Engineer: Which surface does this nanobody cover? Its target is a bacterial protein containing an RNA polymerase sigma factor 54 DNA-binding domain.

Target: MVNKDGDEISTIEIKKTLKLIIESEDKAKPLSDIELSENLSNKGYKVARRTVSKYREQLDIPVARLRKELQ

Starting nanobody: EVQLVESGGRLVRTGGSLRLSCAASGRIDSTDYLGWFRQAPGKEREVVAAIRWGGRTGWHADFVKGRFTISRDNAKNTVYLQMNSLKPEDTAVYYCAAYKGKTDDDVDVYWGQGTQVTVSS

Predicted structure:
Amino acid sequence: MVNKDGDEISTIEIKKTLKLIIESEDKAKPLSDIELSENLSNKGYKVARRTVSKYREQLDIPVARLRKELQ
Amino acid sequence: EVQLVESGGRLVRTGGSLRLSCAASGRIDSTDYLGWFRQAPGKEREVVAAIRWGGRTGWHADFVKGRFTISRDNAKNTVYLQMNSLKPEDTAVYYCAAYKGKTDDDVDVYWGQGTQVTVSS
Repeated sequence: MVNKDGDEISTIEIKKTLKLIIESEDKAKPLSDIELSENLSNKGYKVARRTVSKYREQLDIPVARLRKELQ
Repeated sequence: EVQLVESGGRLVRTGGSLRLSCAASGRIDSTDYLGWFRQAPGKEREVVAAIRWGGRTGWHADFVKGRFTISRDNAKNTVYLQMNSLKPEDTAVYYCAAYKGKTDDDVDVYWGQGTQVTVSS
């Protein structure tokens, strides 16, 4: 699990972190893909906006405006 | 252009179940999203659930999690909302929407006419 799997493990770790960030977001003001990219960067994961969008879609998580909940 | 027609809304008792359908006409790409929104009188329209047309599972708002389930049937070009354990606060007009686009900023949104769901105590 460390050669090719090491790259695969890194992707899995980033996707798990992304999912946790979204699960804990303020549902009245959900995080855009740019804001998610910034959040990941603050946690040490340098992930471009386009890659965030790809990972988010692979997790079946919609864009921010489809996650917004009224308070 | 996409046209959306909702159906299945009716009066149900608290604790009851109901299945909404949304038939889409026009092309829905695998990257597009279909979703259910609702609007109670005097309130803003809010997302209930959404599913990517090529995706496996849906996304559900926290206030319906465990009670509502979005699903799709690509062969019928149709998305569904299974609503269980209904409460009076679920009373609203339920709208189907199609989000065609890849980013938060570049999307076309198409709306259905809505279907009334009323949950009595």

Analyst: Mainly the helices and loops near the target's C-terminus, including acidic E57 and D60, nonpolar I61, P62 and L66, and basic R65. Numbering is sequential along each chain, not an antibody scheme. Every structure and effect on binding here comes from computation, not experiment.

Engineer: What does Y33W do in the binder's CDR1?

Analyst: The calculation strongly favors it, making it the current lead. Tyrosine rests against target P62 and L66; tryptophan keeps both and also reaches D60 and I61. Its larger ring probably covers this mostly nonpolar patch more fully.

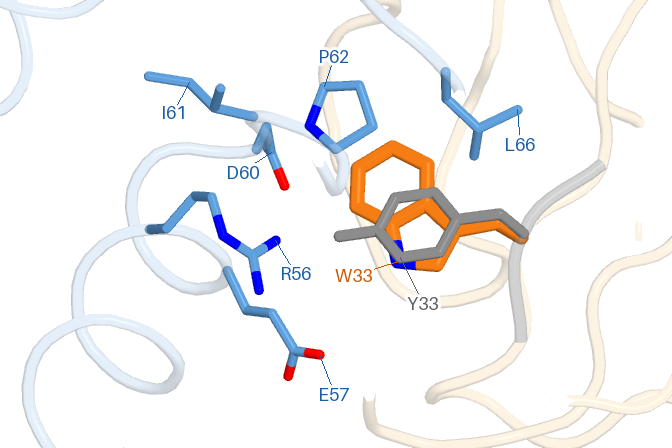
Y33W beside target D60, I61, P62 and L66, with the old side chain gray, the new one orange and target residues blue. These views use one predicted model apiece and draw its polar contacts as dashes; the text goes by what most predictions agree on, which may be fewer bonds.

Engineer: And T103S, in CDR3?

Analyst: It makes no real difference and is not kept. Threonine only grazes target R49, and the smaller serine has no stable contact, so there seems little to lose.

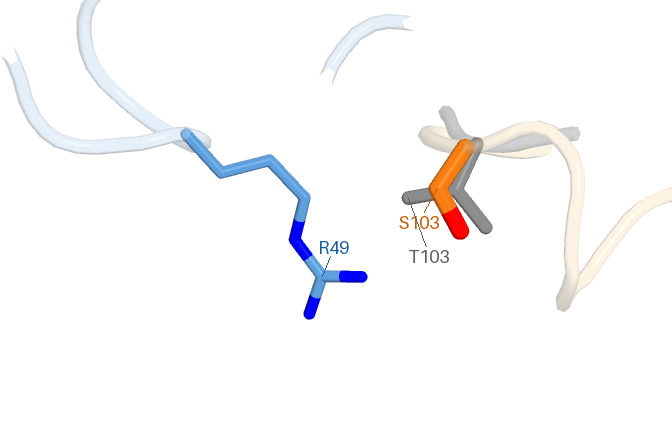
T103S near target R49.

Engineer: How about Y99F, also in CDR3?

Analyst: The calculation is indifferent, so tyrosine stays. Both rings lie against target R65 and L66, suggesting that the hydroxyl contributes little.

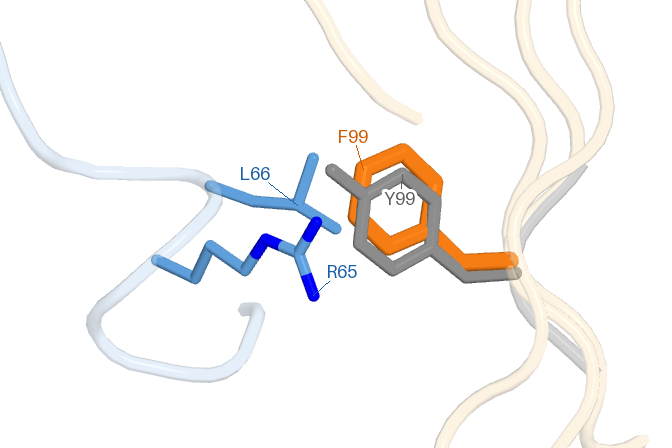
Y99F beside target R65 and L66.

Engineer: What happens with W59K in CDR2?

Analyst: It is strongly disfavored. Tryptophan spans target I22, I61, P62 and R67, whereas the lysine variant cannot be placed reliably. A flexible, charged chain is probably a poor substitute for a broad ring on that largely hydrophobic surface.

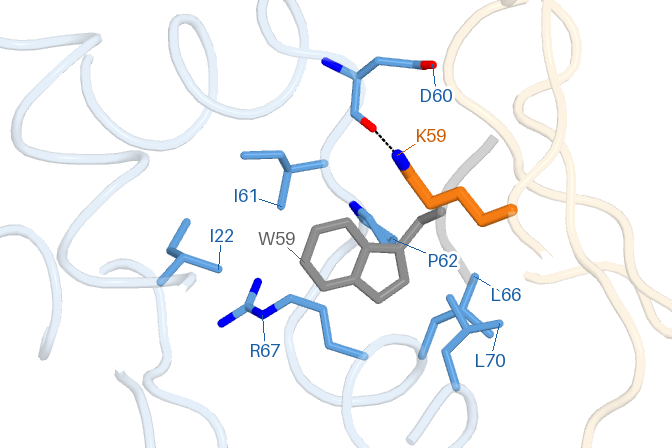
W59K among target I22, I61, P62 and R67.

Engineer: And R52Q, in the same loop?

Analyst: The calculation disfavors it. Arginine's salt bridge to target D60 gives way to a hydrogen bond to E57. Binder W33 and the backbone of binder T57 also lose contact with D60, so arginine may help seat its neighbors.

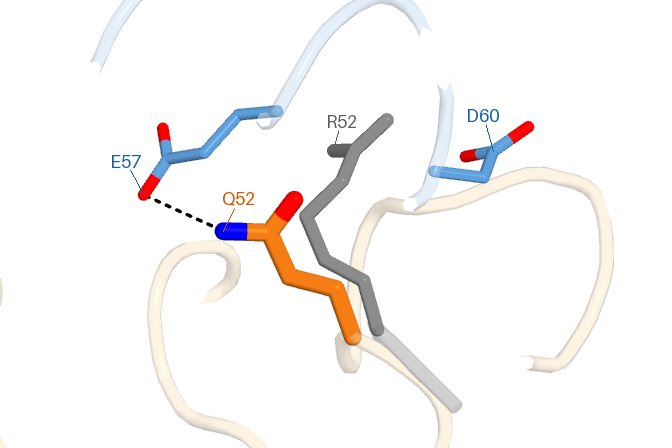
R52Q beside target E57 and D60.

Engineer: What does Y99R give?

Analyst: A tie with the current lead, which stays. Arginine still touches target L66 but puts positive charge near R65. Binder D104 gains contacts with target S32 and D33 while others disappear, so the effects may cancel.

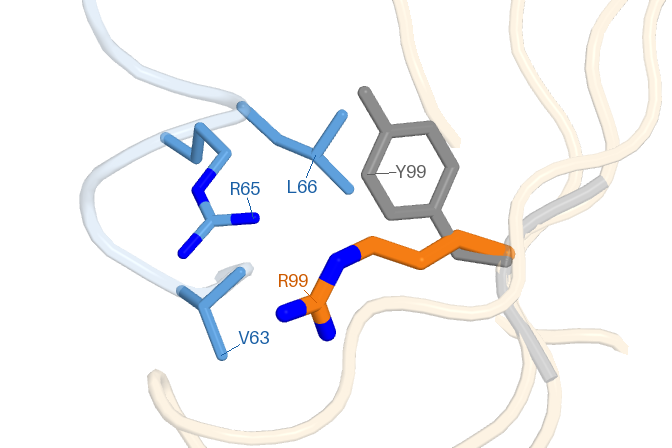
Y99R beside target V63, R65 and L66.

Engineer: Suppose one step combines W33L, R52K and the CDR3 mutation D104E.

Analyst: That set is heavily disfavored and yields no dependable model of the complex. It alters the ring covering target P62 and L66, the arginine paired with D60, and an aspartate that bonds to R65 and touches V63. This step cannot apportion the blame.

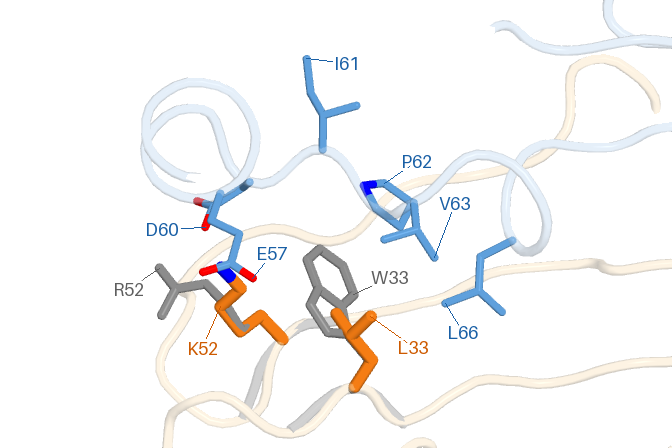
W33L and R52K laid onto the earlier design's pose, near target E57, D60, P62 and L66.

Engineer: How does T57D fare in CDR2?

Analyst: It comes out level, and threonine remains. The backbone hydrogen bond to target D60 survives, although the side-chain bond is replaced by two neighboring negative charges. The side chain appears to matter little here.

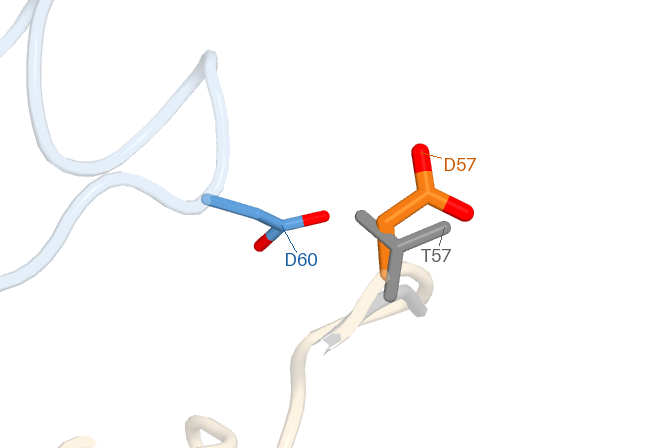
T57D beside target D60.

Engineer: And nearby G55Y?

Analyst: Strongly disfavored by the calculation. Glycine sits at the edge of target D60, and the tyrosine variant has no trustworthy placement. The ring may not fit, or the loop may need a backbone shape that glycine adopts more easily.

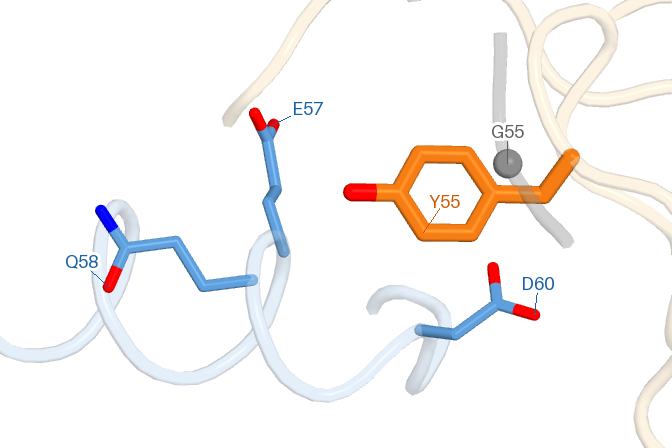
G55Y near target E57, Q58 and D60.

Engineer: What about Y99L?

Analyst: Neither favored nor disfavored, so it is dropped. Leucine meets target R65 and L66 as tyrosine does, suggesting that this contact needs no aromatic ring.

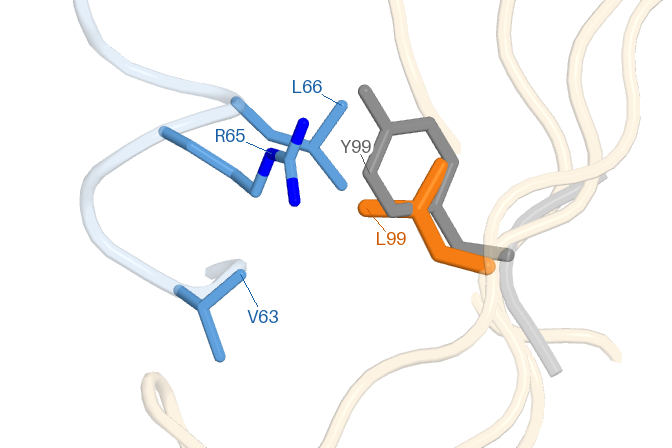
Y99L beside target V63, R65 and L66.

Engineer: What if A50S in CDR2 comes with R52K and T103I?

Analyst: The calculation disfavors the trio by a wide margin. In the current lead, binder A50 and T103 only brush target L66 and R49, respectively, while binder R52 pairs with D60. The variant's placement is too uncertain for contacts to identify a cause.

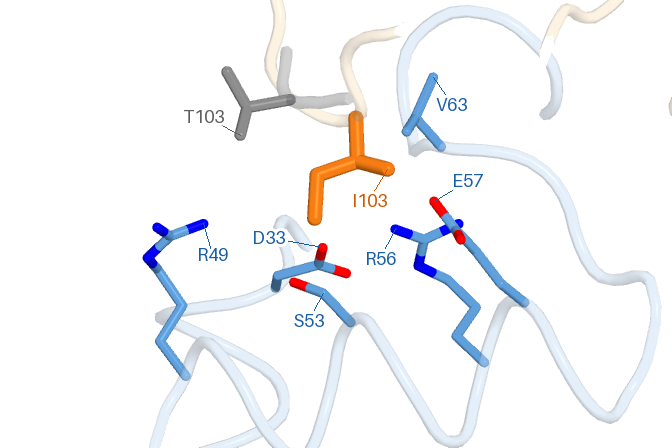
T103I near target D33, R49, S53 and E57.

Engineer: And W33I alone?

Analyst: It is sharply disfavored, with no reliable bound arrangement. Isoleucine is hydrophobic, but short and branched, and probably cannot span target D60, I61, P62 and L66 as tryptophan does. The leucine-containing variant fits that reading, though it carries other mutations.

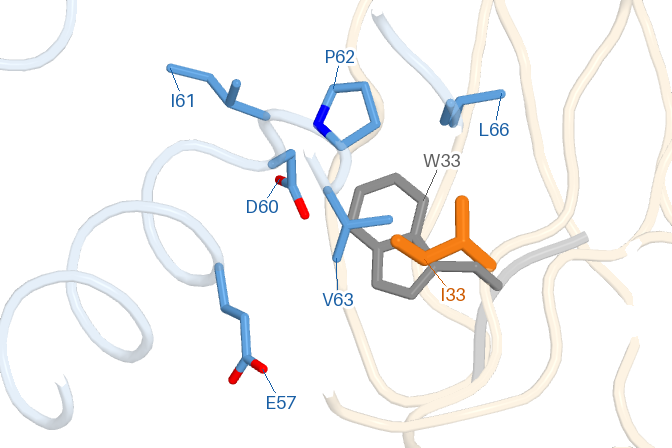
W33I beside target D60, I61, P62 and L66.

Engineer: Does V107I in CDR3 change anything?

Analyst: The prediction hardly moves, so valine stays. The extra carbon turns a glancing touch on target R65 into fuller contact, without evident benefit.

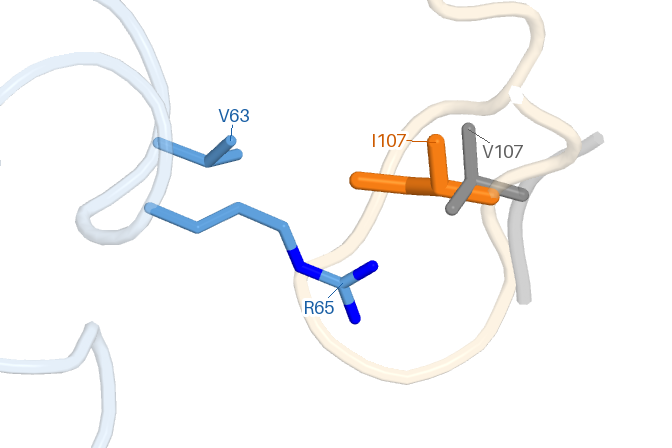
V107I near target V63 and R65.

Engineer: What about K102A, in that loop too?

Analyst: The calculation has no preference, and lysine is retained. Lysine skims target E57, and alanine only skims target R56, E57 and V63. Contacts shift elsewhere, but neither side chain looks like an anchor.

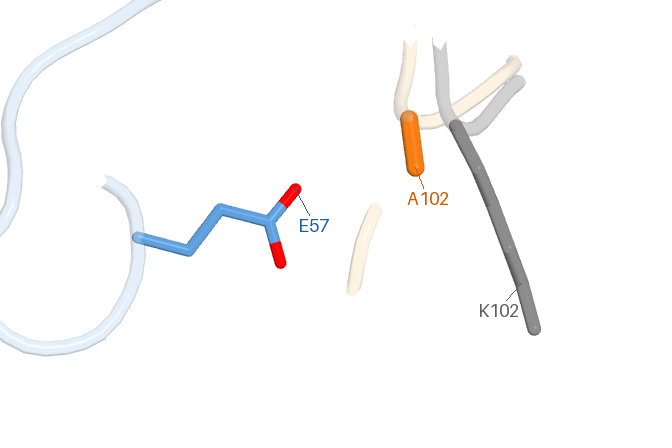
K102A near target E57.

Engineer: How does R52K do by itself?

Analyst: It is disfavored, despite conserving the charge. Lysine bonds to target E57 instead of D60, and binder T57 loses its hydrogen bonds to D60. New CDR3 contacts with target R49 and R56 apparently fail to compensate.

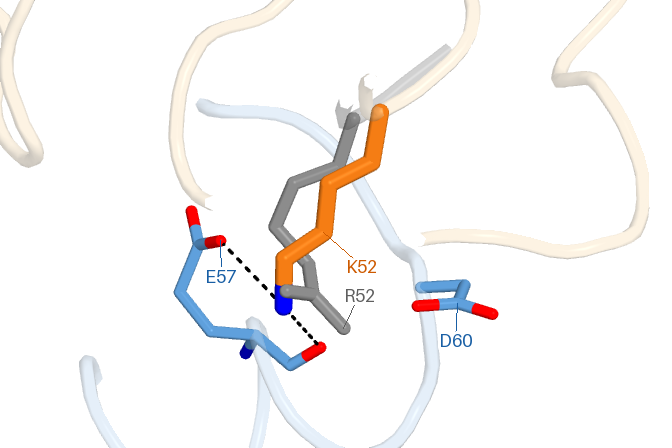
R52K beside target E57 and D60.

Engineer: And R52K together with Y99D and V109I in CDR3?

Analyst: The calculation favors this combination, which becomes the current lead. Binder D99 forms a salt bridge with target R65, where tyrosine simply rested, and still touches L66. Binder I109 just reaches R65, while valine had no steady contact. Binder K52 now pairs with both E57 and D60, though neighboring CDR2 hydrogen bonds to D60 vanish.

Since R52K alone is disfavored, the gain probably comes from CDR3. The new charge pair is plausible, but Y99D is not separated from V109I, and the tie for Y99R argues against charge being the whole explanation.

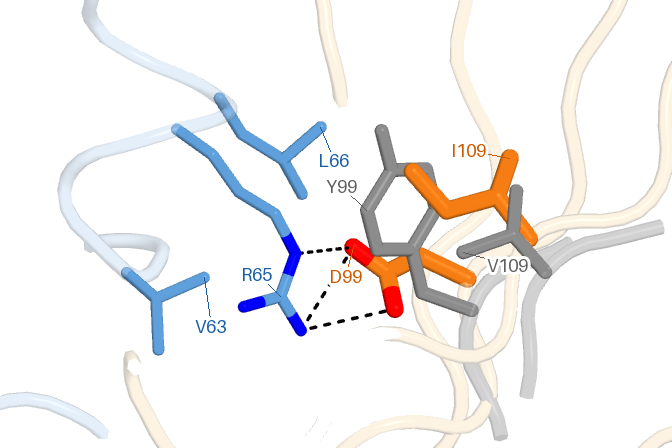
Y99D and V109I near target V63, R65 and L66.

Engineer: From there, what do R56K and T57V in CDR2 do alongside D99E?

Analyst: They are strongly disfavored as a group. Binder positions 56 and 57 still only graze target D60, and glutamate keeps aspartate's contacts with R65 and L66. Elsewhere, binder T103 loses a backbone hydrogen bond to target R65, binder D104 leaves S32, and binder V47 leaves R67. The longer acid might displace CDR3, but no mutation is isolated.

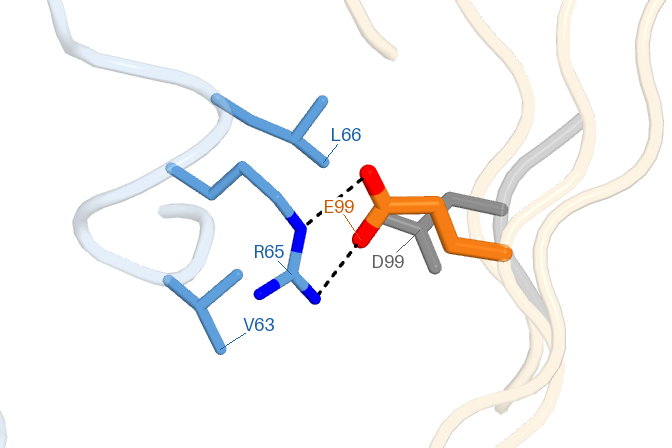
D99E beside target V63, R65 and L66.

Engineer: What about the reversal, K52R?

Analyst: Favored by the calculation, it gives a new current lead. Arginine gives up lysine's bonds to target E57 and pairs with D60 alone. The backbones of binder R56 and T57 regain their hydrogen bonds to D60, and binder G101 gains one to target R65. Arginine's longer reach and flat charged group may position CDR2 better, consistent with the glutamine and lysine results.

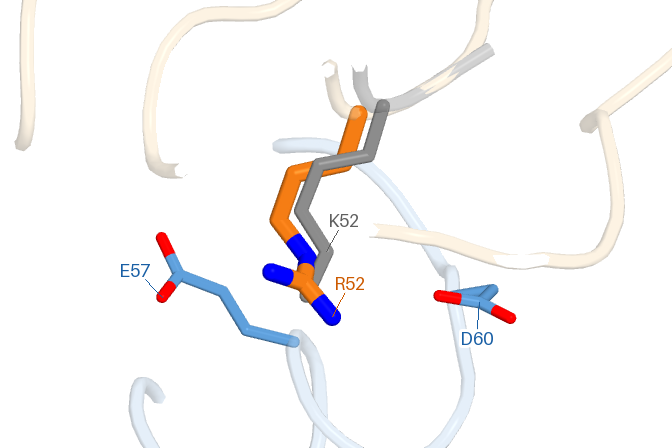
K52R beside target E57 and D60.

Engineer: And T57K?

Analyst: The result is essentially unchanged, so threonine stays. Lysine keeps the backbone hydrogen bond to target D60 and lies against that residue, but also approaches the like charge of target K19. As with aspartate, preserving the backbone bond seems sufficient.

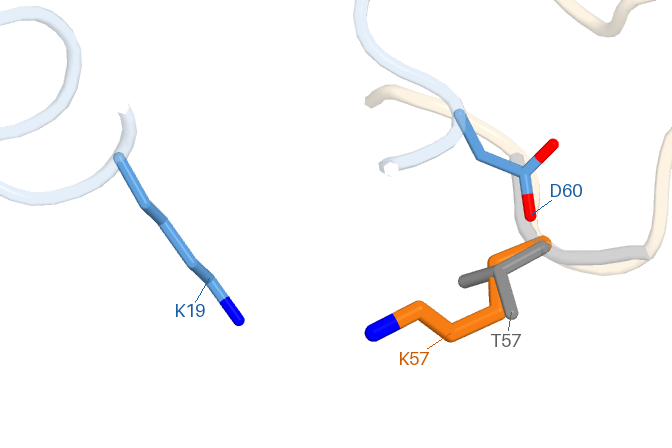
T57K near target K19 and D60.

Engineer: Which design ranks highest overall?

Analyst: The one carrying Y33W, Y99D and V109I, with R52 restored. The calculation strongly favors it over the start, and its interface is predicted with confidence.

Final nanobody: EVQLVESGGRLVRTGGSLRLSCAASGRIDSTDWLGWFRQAPGKEREVVAAIRWGGRTGWHADFVKGRFTISRDNAKNTVYLQMNSLKPEDTAVYYCAADKGKTDDDVDIYWGQGTQVTVSS

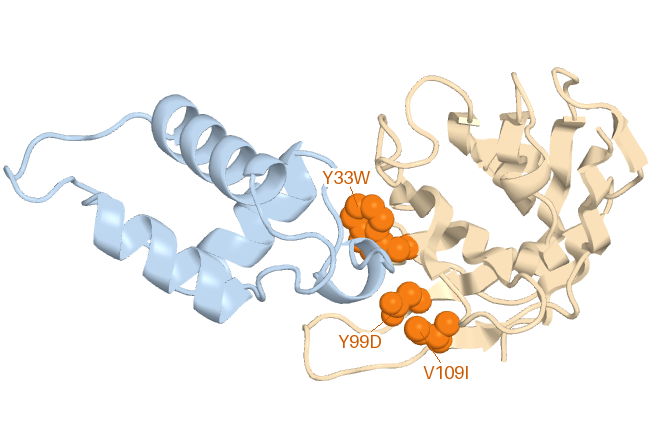
The final complex, with the target pale blue, the binder pale orange and side chains that differ from the start as orange spheres.

Engineer: So what does this target want from a binder?

Analyst: The predictions favor broad aromatic side chains, binder W33 and W59, over the patch around target I61 and P62. They favor arginine at binder position 52, pairing with target D60 while the neighboring backbone bonds to it too. Around target R65, they favor a CDR3 offering backbone hydrogen bonds, with D99 and I109 supported only as a pair. Binder framework residues cover target L66 and L70, but their importance is untested.

The tested single swaps at binder positions 57, 102, 103 and 107 make little difference. The predictions argue against shrinking binder W33, putting lysine in place of W59, adding bulk at G55, or treating lysine as equivalent to R52.